# Redesigning an antibody Fv against a Cyprininae CARD domain-containing protein

The target was a CARD domain-containing protein from Cyprininae.

Target sequence: MASAQRSAKEYLRNTRKDLVTGMKNLPLIIESLHQKKVFSVYEVDALKAESSEFEKARSILDWVINKGDEASYELLKILDIYNEWFPALLQQST

Starting Fv: VH: QVQLQESGPGLVKPSQTLSLTCSFSGFSLSDSGYEVGWIRQPSGKGLEWLAYINDYGYERYNPSLKSRLTISKDTSKNQVSLKITSVTAADTAVYFCARVGFSEDDYWGQGTLVTVSS VL: DIQMTQSTSSLSASVGDRVTITCRASQRIINGLAWYQQKPGKAVKLLIYYASKLASGVPSRFSGSGSGTDYTLTISSLQQEDFATYFCQQDLMRSYTFGQGTKLEIK

The two are predicted to dock like this:
Amino acid sequence: MASAQRSAKEYLRNTRKDLVTGMKNLPLIIESLHQKKVFSVYEVDALKAESSEFEKARSILDWVINKGDEASYELLKILDIYNEWFPALLQQST
Amino acid sequence: QVQLQESGPGLVKPSQTLSLTCSFSGFSLSDSGYEVGWIRQPSGKGLEWLAYINDYGYERYNPSLKSRLTISKDTSKNQVSLKITSVTAADTAVYFCARVGFSEDDYWGQGTLVTVSS
Amino acid sequence: DIQMTQSTSSLSASVGDRVTITCRASQRIINGLAWYQQKPGKAVKLLIYYASKLASGVPSRFSGSGSGTDYTLTISSLQQEDFATYFCQQDLMRSYTFGQGTKLEIK
Repeated sequence: MASAQRSAKEYLRNTRKDLVTGMKNLPLIIESLHQKKVFSVYEVDALKAESSEFEKARSILDWVINKGDEASYELLKILDIYNEWFPALLQQST
Repeated sequence: QVQLQESGPGLVKPSQTLSLTCSFSGFSLSDSGYEVGWIRQPSGKGLEWLAYINDYGYERYNPSLKSRLTISKDTSKNQVSLKITSVTAADTAVYFCARVGFSEDDYWGQGTLVTVSS
Repeated sequence: DIQMTQSTSSLSASVGDRVTITCRASQRIINGLAWYQQKPGKAVKLLIYYASKLASGVPSRFSGSGSGTDYTLTISSLQQEDFATYFCQQDLMRSYTFGQGTKLEIK
């Protein structure tokens, strides 16, 4: 019934489709993840080489989820800054 | 080593604008994911965040106070400033400047008392 | 807006005691919760972030737990330097609200 105990990783996993289609400011998100050591320079280069904004967003989410809860929490805080719609989405899911 | 220091007027009259400056060292706001912000604490009371600004110039304001607040930065001087317009006695507090990171990177200044009094 | 409630405003305890301090959010905050220590005349110090992660340089006697709306700071064996005010803060949803604080005093 309830998804009562959500971690940052579980939240990203459960809202993935909405996030993939809704994320904006991908260059700033990628750079912020690099500054926080979540992404290596090789991961940043791979994302910059990707021409599809959809695939770029999908890769960002899937790679962050795979890196675990702390990486997922860092992405949530970055989304909170750079995507004006995100606080409302986060509030709905809680 | 990271250090932040607040400076302000000490005493401000009602209806005036309160100006605060945070001077910091041991890090640069540019080339980082750091944010610098302002928090206040009235005597014997809890903490209230006011505003923060990040390395890309994104500003966030406490919605209850947004119409009265302006945050700005001078990256070359390692300074962040806050203005609060139309002050009243309710704005009397210790004002803290803090670097807030995404994880364990929080550092706070010692705070500066501002009293609003006729 | 999210409100953070610390139901206990002060606690009395002795050195060596195990102490717990609680914080309740008005809605679920997915572990976006920090704990801070404040002493008079000192800079506020981050203890715990993401509900349970120990900040750098913080002694291991401090721990955080909880999820959803209910969060706890625990000091496993109280030391003289731990007498302070402790407050929680949520840091998501563009609302960086603090709890009212819990003052930990010598019994």

All structures and all effects on binding were computed, not measured.

## The first and second CDRs

The first mutant combined LC I30L and LC Y96F (HC and LC mark the binder's heavy and light chains, each numbered sequentially; unprefixed residues are the target's). LC I30 had rested against Y11 and L90, while LC Y96 had no steady partner. The mutant was predicted to engage the target far less strongly than the starting design, which remained the incumbent. No reliable pose emerged, so contacts could not explain the loss.

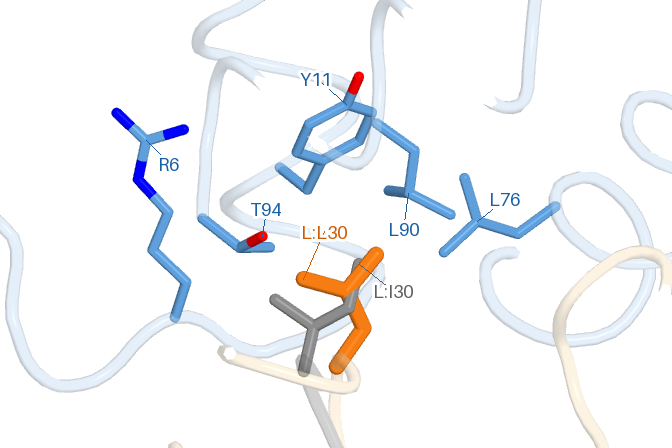
LC I30L overlaid on the earlier pose near Y11, L76 and L90, with the old side chain gray, the new one orange and target residues blue. In every panel, a dashed line is a polar contact in that particular model; some don't hold up in repeat predictions, and the text doesn't count them.

Next came HC D31T and HC R60K, where the aspartate had grazed Q35 and the arginine had lain against I81. This pair was likely on par with the incumbent and was not kept. The threonine's backbone hydrogen-bonded to Q35, but the shorter lysine scarcely reached I81, and the salt bridge from HC D105 to K36 disappeared. Small gains and losses probably cancelled.

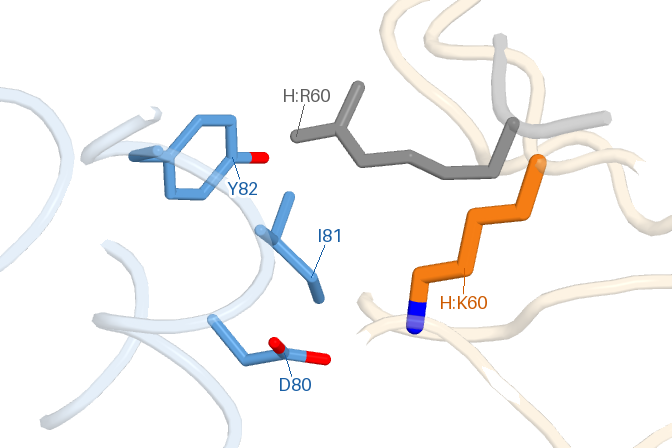
HC R60K beside D80, I81 and Y82.

HC N54A removed an amide that hydrogen-bonded to Y82, and came with LC I30L beside Y11 and L90. The target was expected to find this a far looser partner. The complex could not be modelled with confidence. Losing the hydrogen bond may have mattered, but its effect could not be separated from the leucine's.

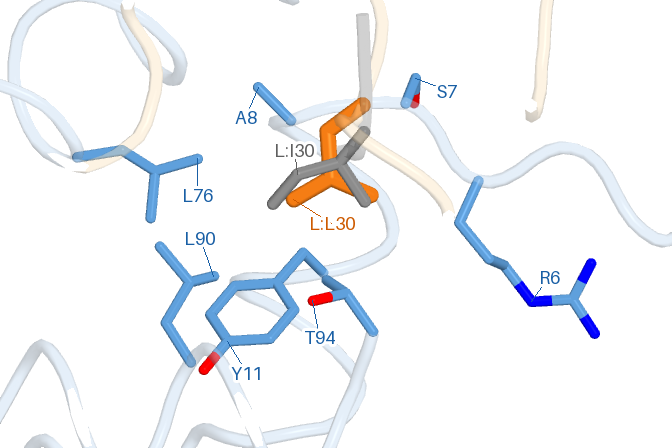
LC I30L among S7, Y11, L76 and L90.

HC Y56D and LC N31S replaced a ring lying on L28 and an amide that brushed R6 and S7. In the prediction, this mutant engaged the target much less strongly than the incumbent did. Its placement was uncertain, though a carboxylate would plausibly be a poor substitute for an aromatic ring against leucine.

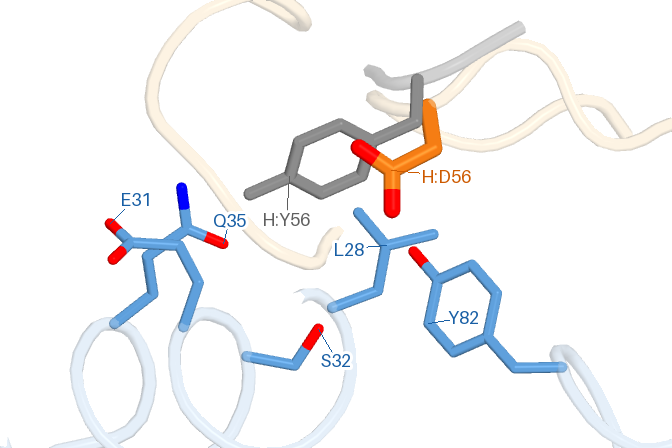
HC Y56D superposed on the earlier pose, with L28, E31 and Y82.

HC G33M was paired with LC Y50F. The glycine's backbone had bonded to Q35; the tyrosine had bonded to the backbone of A8 and nestled against A8, D69 and Y73. The result was likely a far poorer binder, with no dependable pose. Methionine adds bulk where the backbone approached closely, and phenylalanine lacks the hydroxyl, so either could have been responsible.

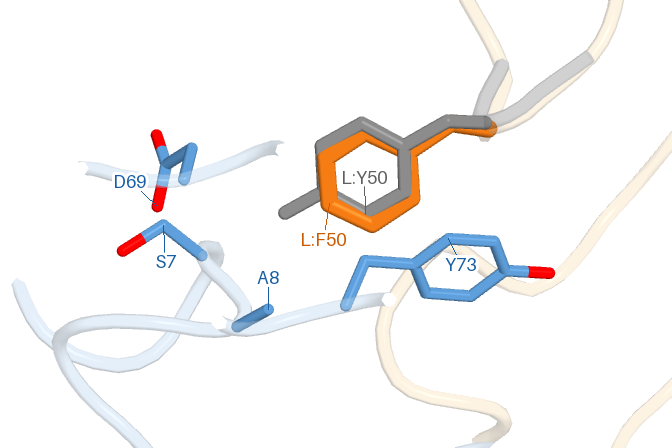
LC Y50F with S7, A8, D69 and Y73.

## The third CDRs and their neighbours

HC Y52W enlarged a residue with no steady contact, while HC F102D removed a ring touching K36, E74, K77, I78 and I81. The target was predicted to find this an essentially unchanged partner, and the incumbent stayed. Neither new residue held a contact, and the salt bridges from HC D105 to K36 and LC D91 to K77 were lost. New backbone hydrogen bonds from HC G33 and HC G101 to K36 may have compensated.

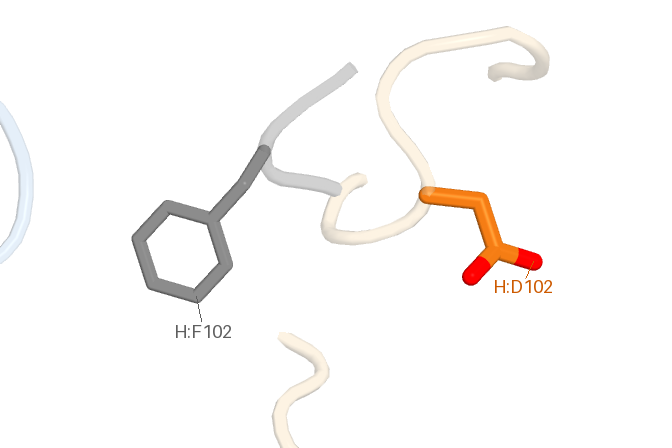
HC F102D, with the old binder laid onto the new pose and no target residue near enough to draw.

HC R60W and LC R94M each removed an arginine. HC R60 had leaned on I81, while LC R94 had hydrogen-bonded with D80 and the backbone of I81 and lain along E84 and P87. Computed binding was far weaker than the incumbent's, and no convincing pose was found. Trading positive charges for hydrophobic groups probably suited the acidic D80 and E84 poorly.

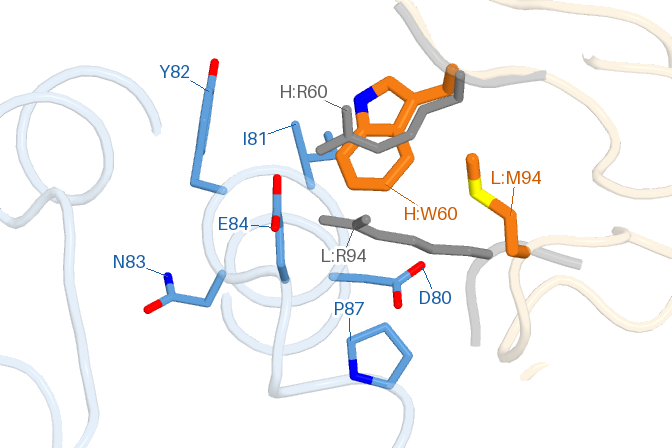
LC R94M and HC R60W overlaid on the earlier pose near D80, I81, E84 and P87.

HC G33E and HC Y58W altered the glycine bonded to Q35 and the tyrosine spanning L28 and Y82. This was likely a much poorer binder than the incumbent. It could not be placed reliably. Both replacements of HC G33 had now accompanied large losses, suggesting little room there, although neither was tested alone.

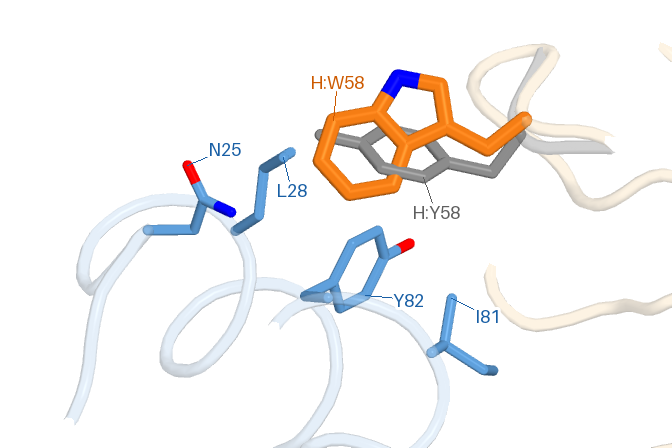
HC Y58W superposed on the earlier pose beside N25, L28, I81 and Y82.

LC R28T and LC Y96S changed an arginine touching T94 and a tyrosine without a steady partner. The target was expected to hold this mutant about as tightly as the incumbent, and it was not adopted. The threonine kept the T94 contact and added a backbone hydrogen bond to it, while the serine stayed unengaged. LC L92 gained Y73, but LC M93 lost its bond to D80 and HC D105 its salt bridge. Neither original side chain seemed essential here.

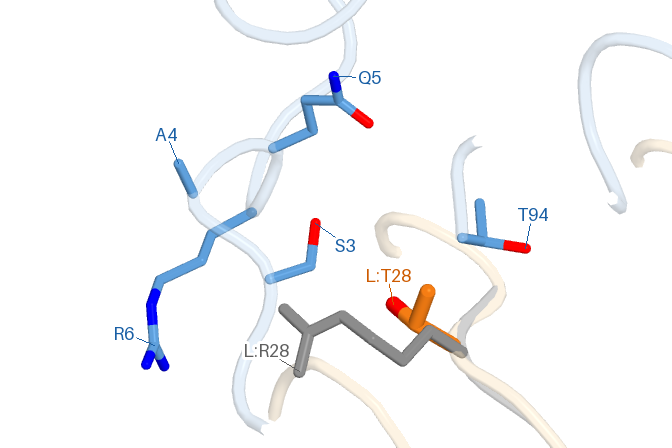
LC R28T near Q5, R6 and T94.

LC L92G and LC M93Y altered adjacent CDR-L3 residues. The leucine had contacted L76, K77 and L90; the methionine had covered L90 and Q91, its backbone bonded to D80. The mutant was modelled as engaging the target far less strongly than the incumbent. No trustworthy pose resulted, but stripping one hydrophobic side chain and enlarging the next could have spoiled the fit around L90.

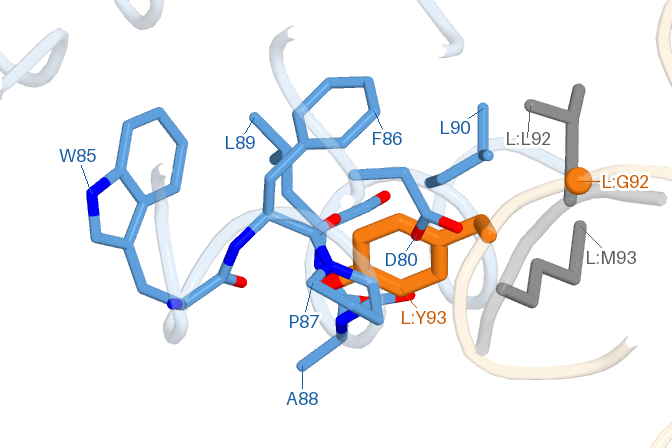
LC L92G and LC M93Y laid onto the earlier pose near D80, P87 and L90.

## Around target Y11, I81 and L90

LC I30Q and LC M93S put polar groups where isoleucine had met Y11 and L90, and methionine L90 and Q91. The pair likely made a far poorer binder. Glutamine reached S7 and Y11 but left L90, and serine only grazed D80 and L90. Hydrogen bonds from LC Y49 to E70 and LC R94 to the D80 backbone also went. Reduced hydrophobic cover over L90 was a plausible cause.

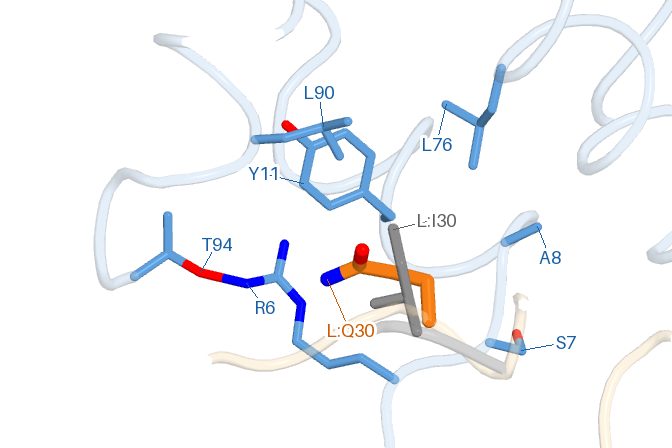
LC I30Q with S7, Y11 and L90.

HC E35L replaced a glutamate that only skimmed I81, alongside LC I30L at the Y11 and L90 contact. The target was predicted to find this a tighter partner, and it became the incumbent, carrying both changes forward. HC L35 settled against I81, and LC L30 against Q5, S7 and Y11. D80 gained a salt bridge from LC R94 and a hydrogen bond from LC Y96, though it lost its bond to LC M93, and K36 lost its bridge to HC D105.

Leucine probably suited I81 better than a carboxylate, which is costly to shield from water. LC I30L had twice appeared in much poorer mutants, so its companions evidently mattered, though neither change was isolated.

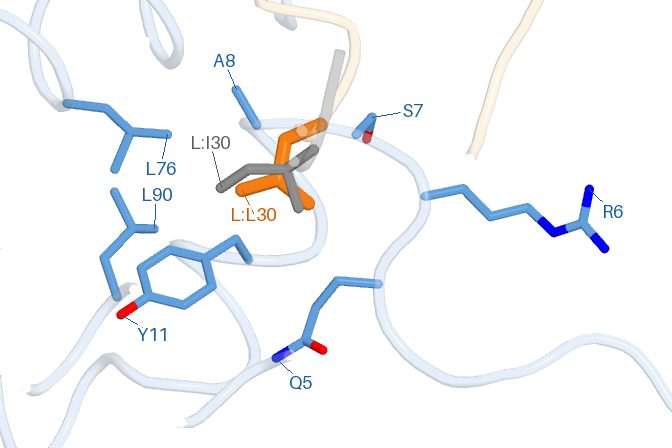
LC I30L beside Q5, S7, Y11 and L90.

On this background came HC D31T and LC M93L. The aspartate now had no steady contact, and the methionine still covered L90 and Q91. The mutant was likely a poorer binder than the new incumbent and was dropped. Threonine touched Q35, but leucine kept only L90, and LC R94 lost its salt bridge to D80 and its bond to that residue's backbone. A branched side chain may have followed this surface less well than flexible methionine.

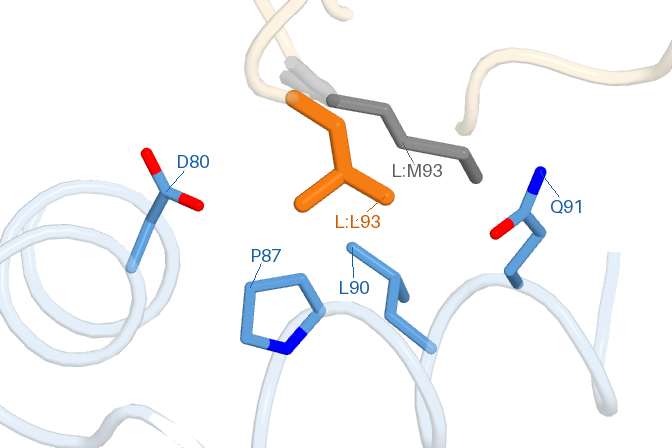
LC M93L with D80, P87, L90 and Q91.

## Around target Y73 and D80

LC G32T and LC Y49D changed a glycine just within reach of Y73 and a framework tyrosine hydrogen-bonded to E70. The mutant was predicted to engage the target far less strongly than the incumbent. Threonine pressed against Y73, but LC D91 lost its hydrogen bond to that residue, and the new aspartate made none to E70. A negative charge near E70, crowding by the threonine, or both may have outweighed contacts gained elsewhere.

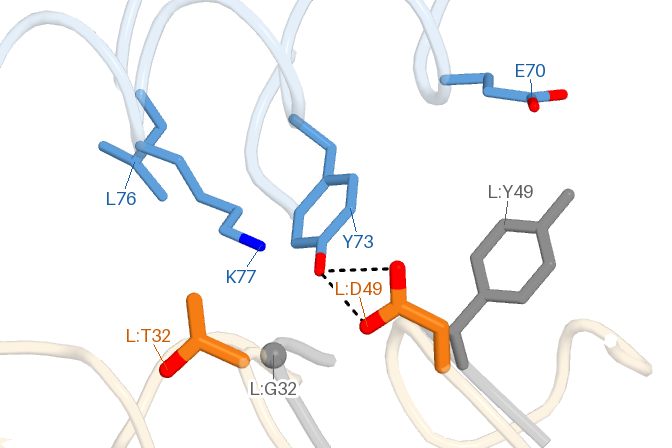
LC G32T and LC Y49D near E70, Y73 and K77.

HC D31T was then combined with LC G32A, again replacing the unengaged aspartate and the glycine that brushed Y73. This was likely a better binder, and with both changes it became the incumbent. Threonine lay against Q35 and alanine against Y73. Hydrogen bonds formed from HC Y52 to D80 and from the HC F102 backbone to Y73, while LC Y50 lost one to D69 and LC D91 lost its salt bridge to K77. A methyl group may have filled a small gap beside Y73, but the threonine could also have contributed.

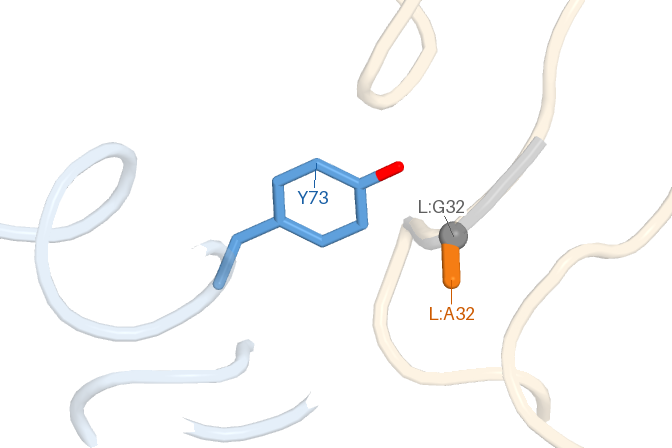
LC G32A beside Y73.

HC F102S and LC R94T shortened two large residues. The phenylalanine had rested on K77 with its backbone bonded to Y73, and the arginine had formed a salt bridge with D80. The target was expected to find this a looser partner, so the incumbent stood. Serine merely grazed K36 and threonine hardly reached D80, while LC D91 lost a backbone bond to K77. Since losing the HC F102 ring had been tolerated earlier, the missing salt bridge was the likelier cause, though the backgrounds differed.

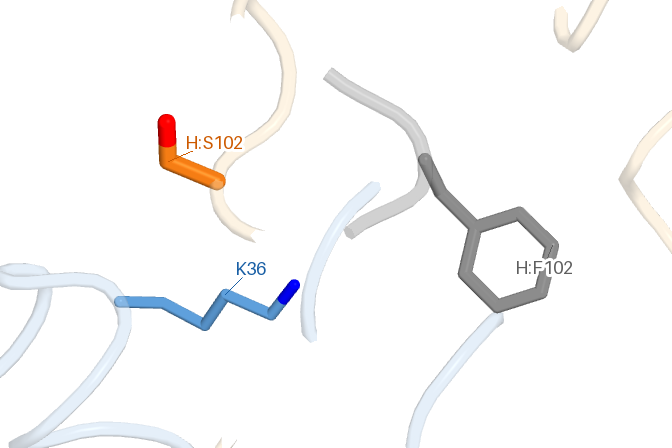
HC F102S near K36, with the old binder laid onto the new pose.

## The whole interface

The best design carried HC D31T, HC E35L, LC I30L and LC G32A. It was predicted to bind far better than the start, with moderate confidence in the modelled interface.

Final Fv: VH: QVQLQESGPGLVKPSQTLSLTCSFSGFSLSTSGYLVGWIRQPSGKGLEWLAYINDYGYERYNPSLKSRLTISKDTSKNQVSLKITSVTAADTAVYFCARVGFSEDDYWGQGTLVTVSS VL: DIQMTQSTSSLSASVGDRVTITCRASQRILNALAWYQQKPGKAVKLLIYYASKLASGVPSRFSGSGSGTDYTLTISSLQQEDFATYFCQQDLMRSYTFGQGTKLEIK

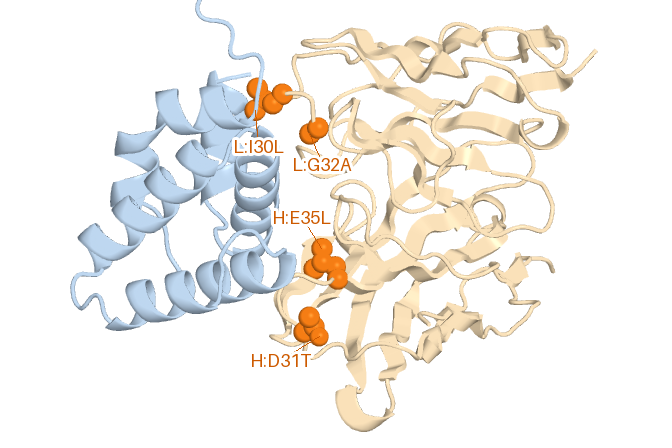
The final complex, with the target pale blue, the binder pale orange and side chains that differ from the start as orange spheres.

The predictions favored modest, uncharged packing groups: leucine at HC 35 against I81, alanine at LC 32 against Y73 and threonine at HC 31 against Q35. Leucine at LC 30, beside Y11, was favored only when introduced with HC E35L. They also favored keeping hydrophobic LC L92 and LC M93 over L90, and giving D80 a positive partner in LC R94, with hydroxyls from HC Y52 and LC Y96. Tyrosines carried much of the rest, with HC Y56 and HC Y58 on L28, LC Y49 at E70 and LC Y50 at A8 and Y73, while the HC N54 amide bonded to Y82.

The predictions disfavored mutants that put acids at HC 56 or LC 49, added bulk at HC 33, removed the HC N54 amide or LC Y50 hydroxyl, or replaced LC L92, LC M93 or LC R94. Because every mutant carried paired changes, these preferences are firmer for the combinations than for any single residue.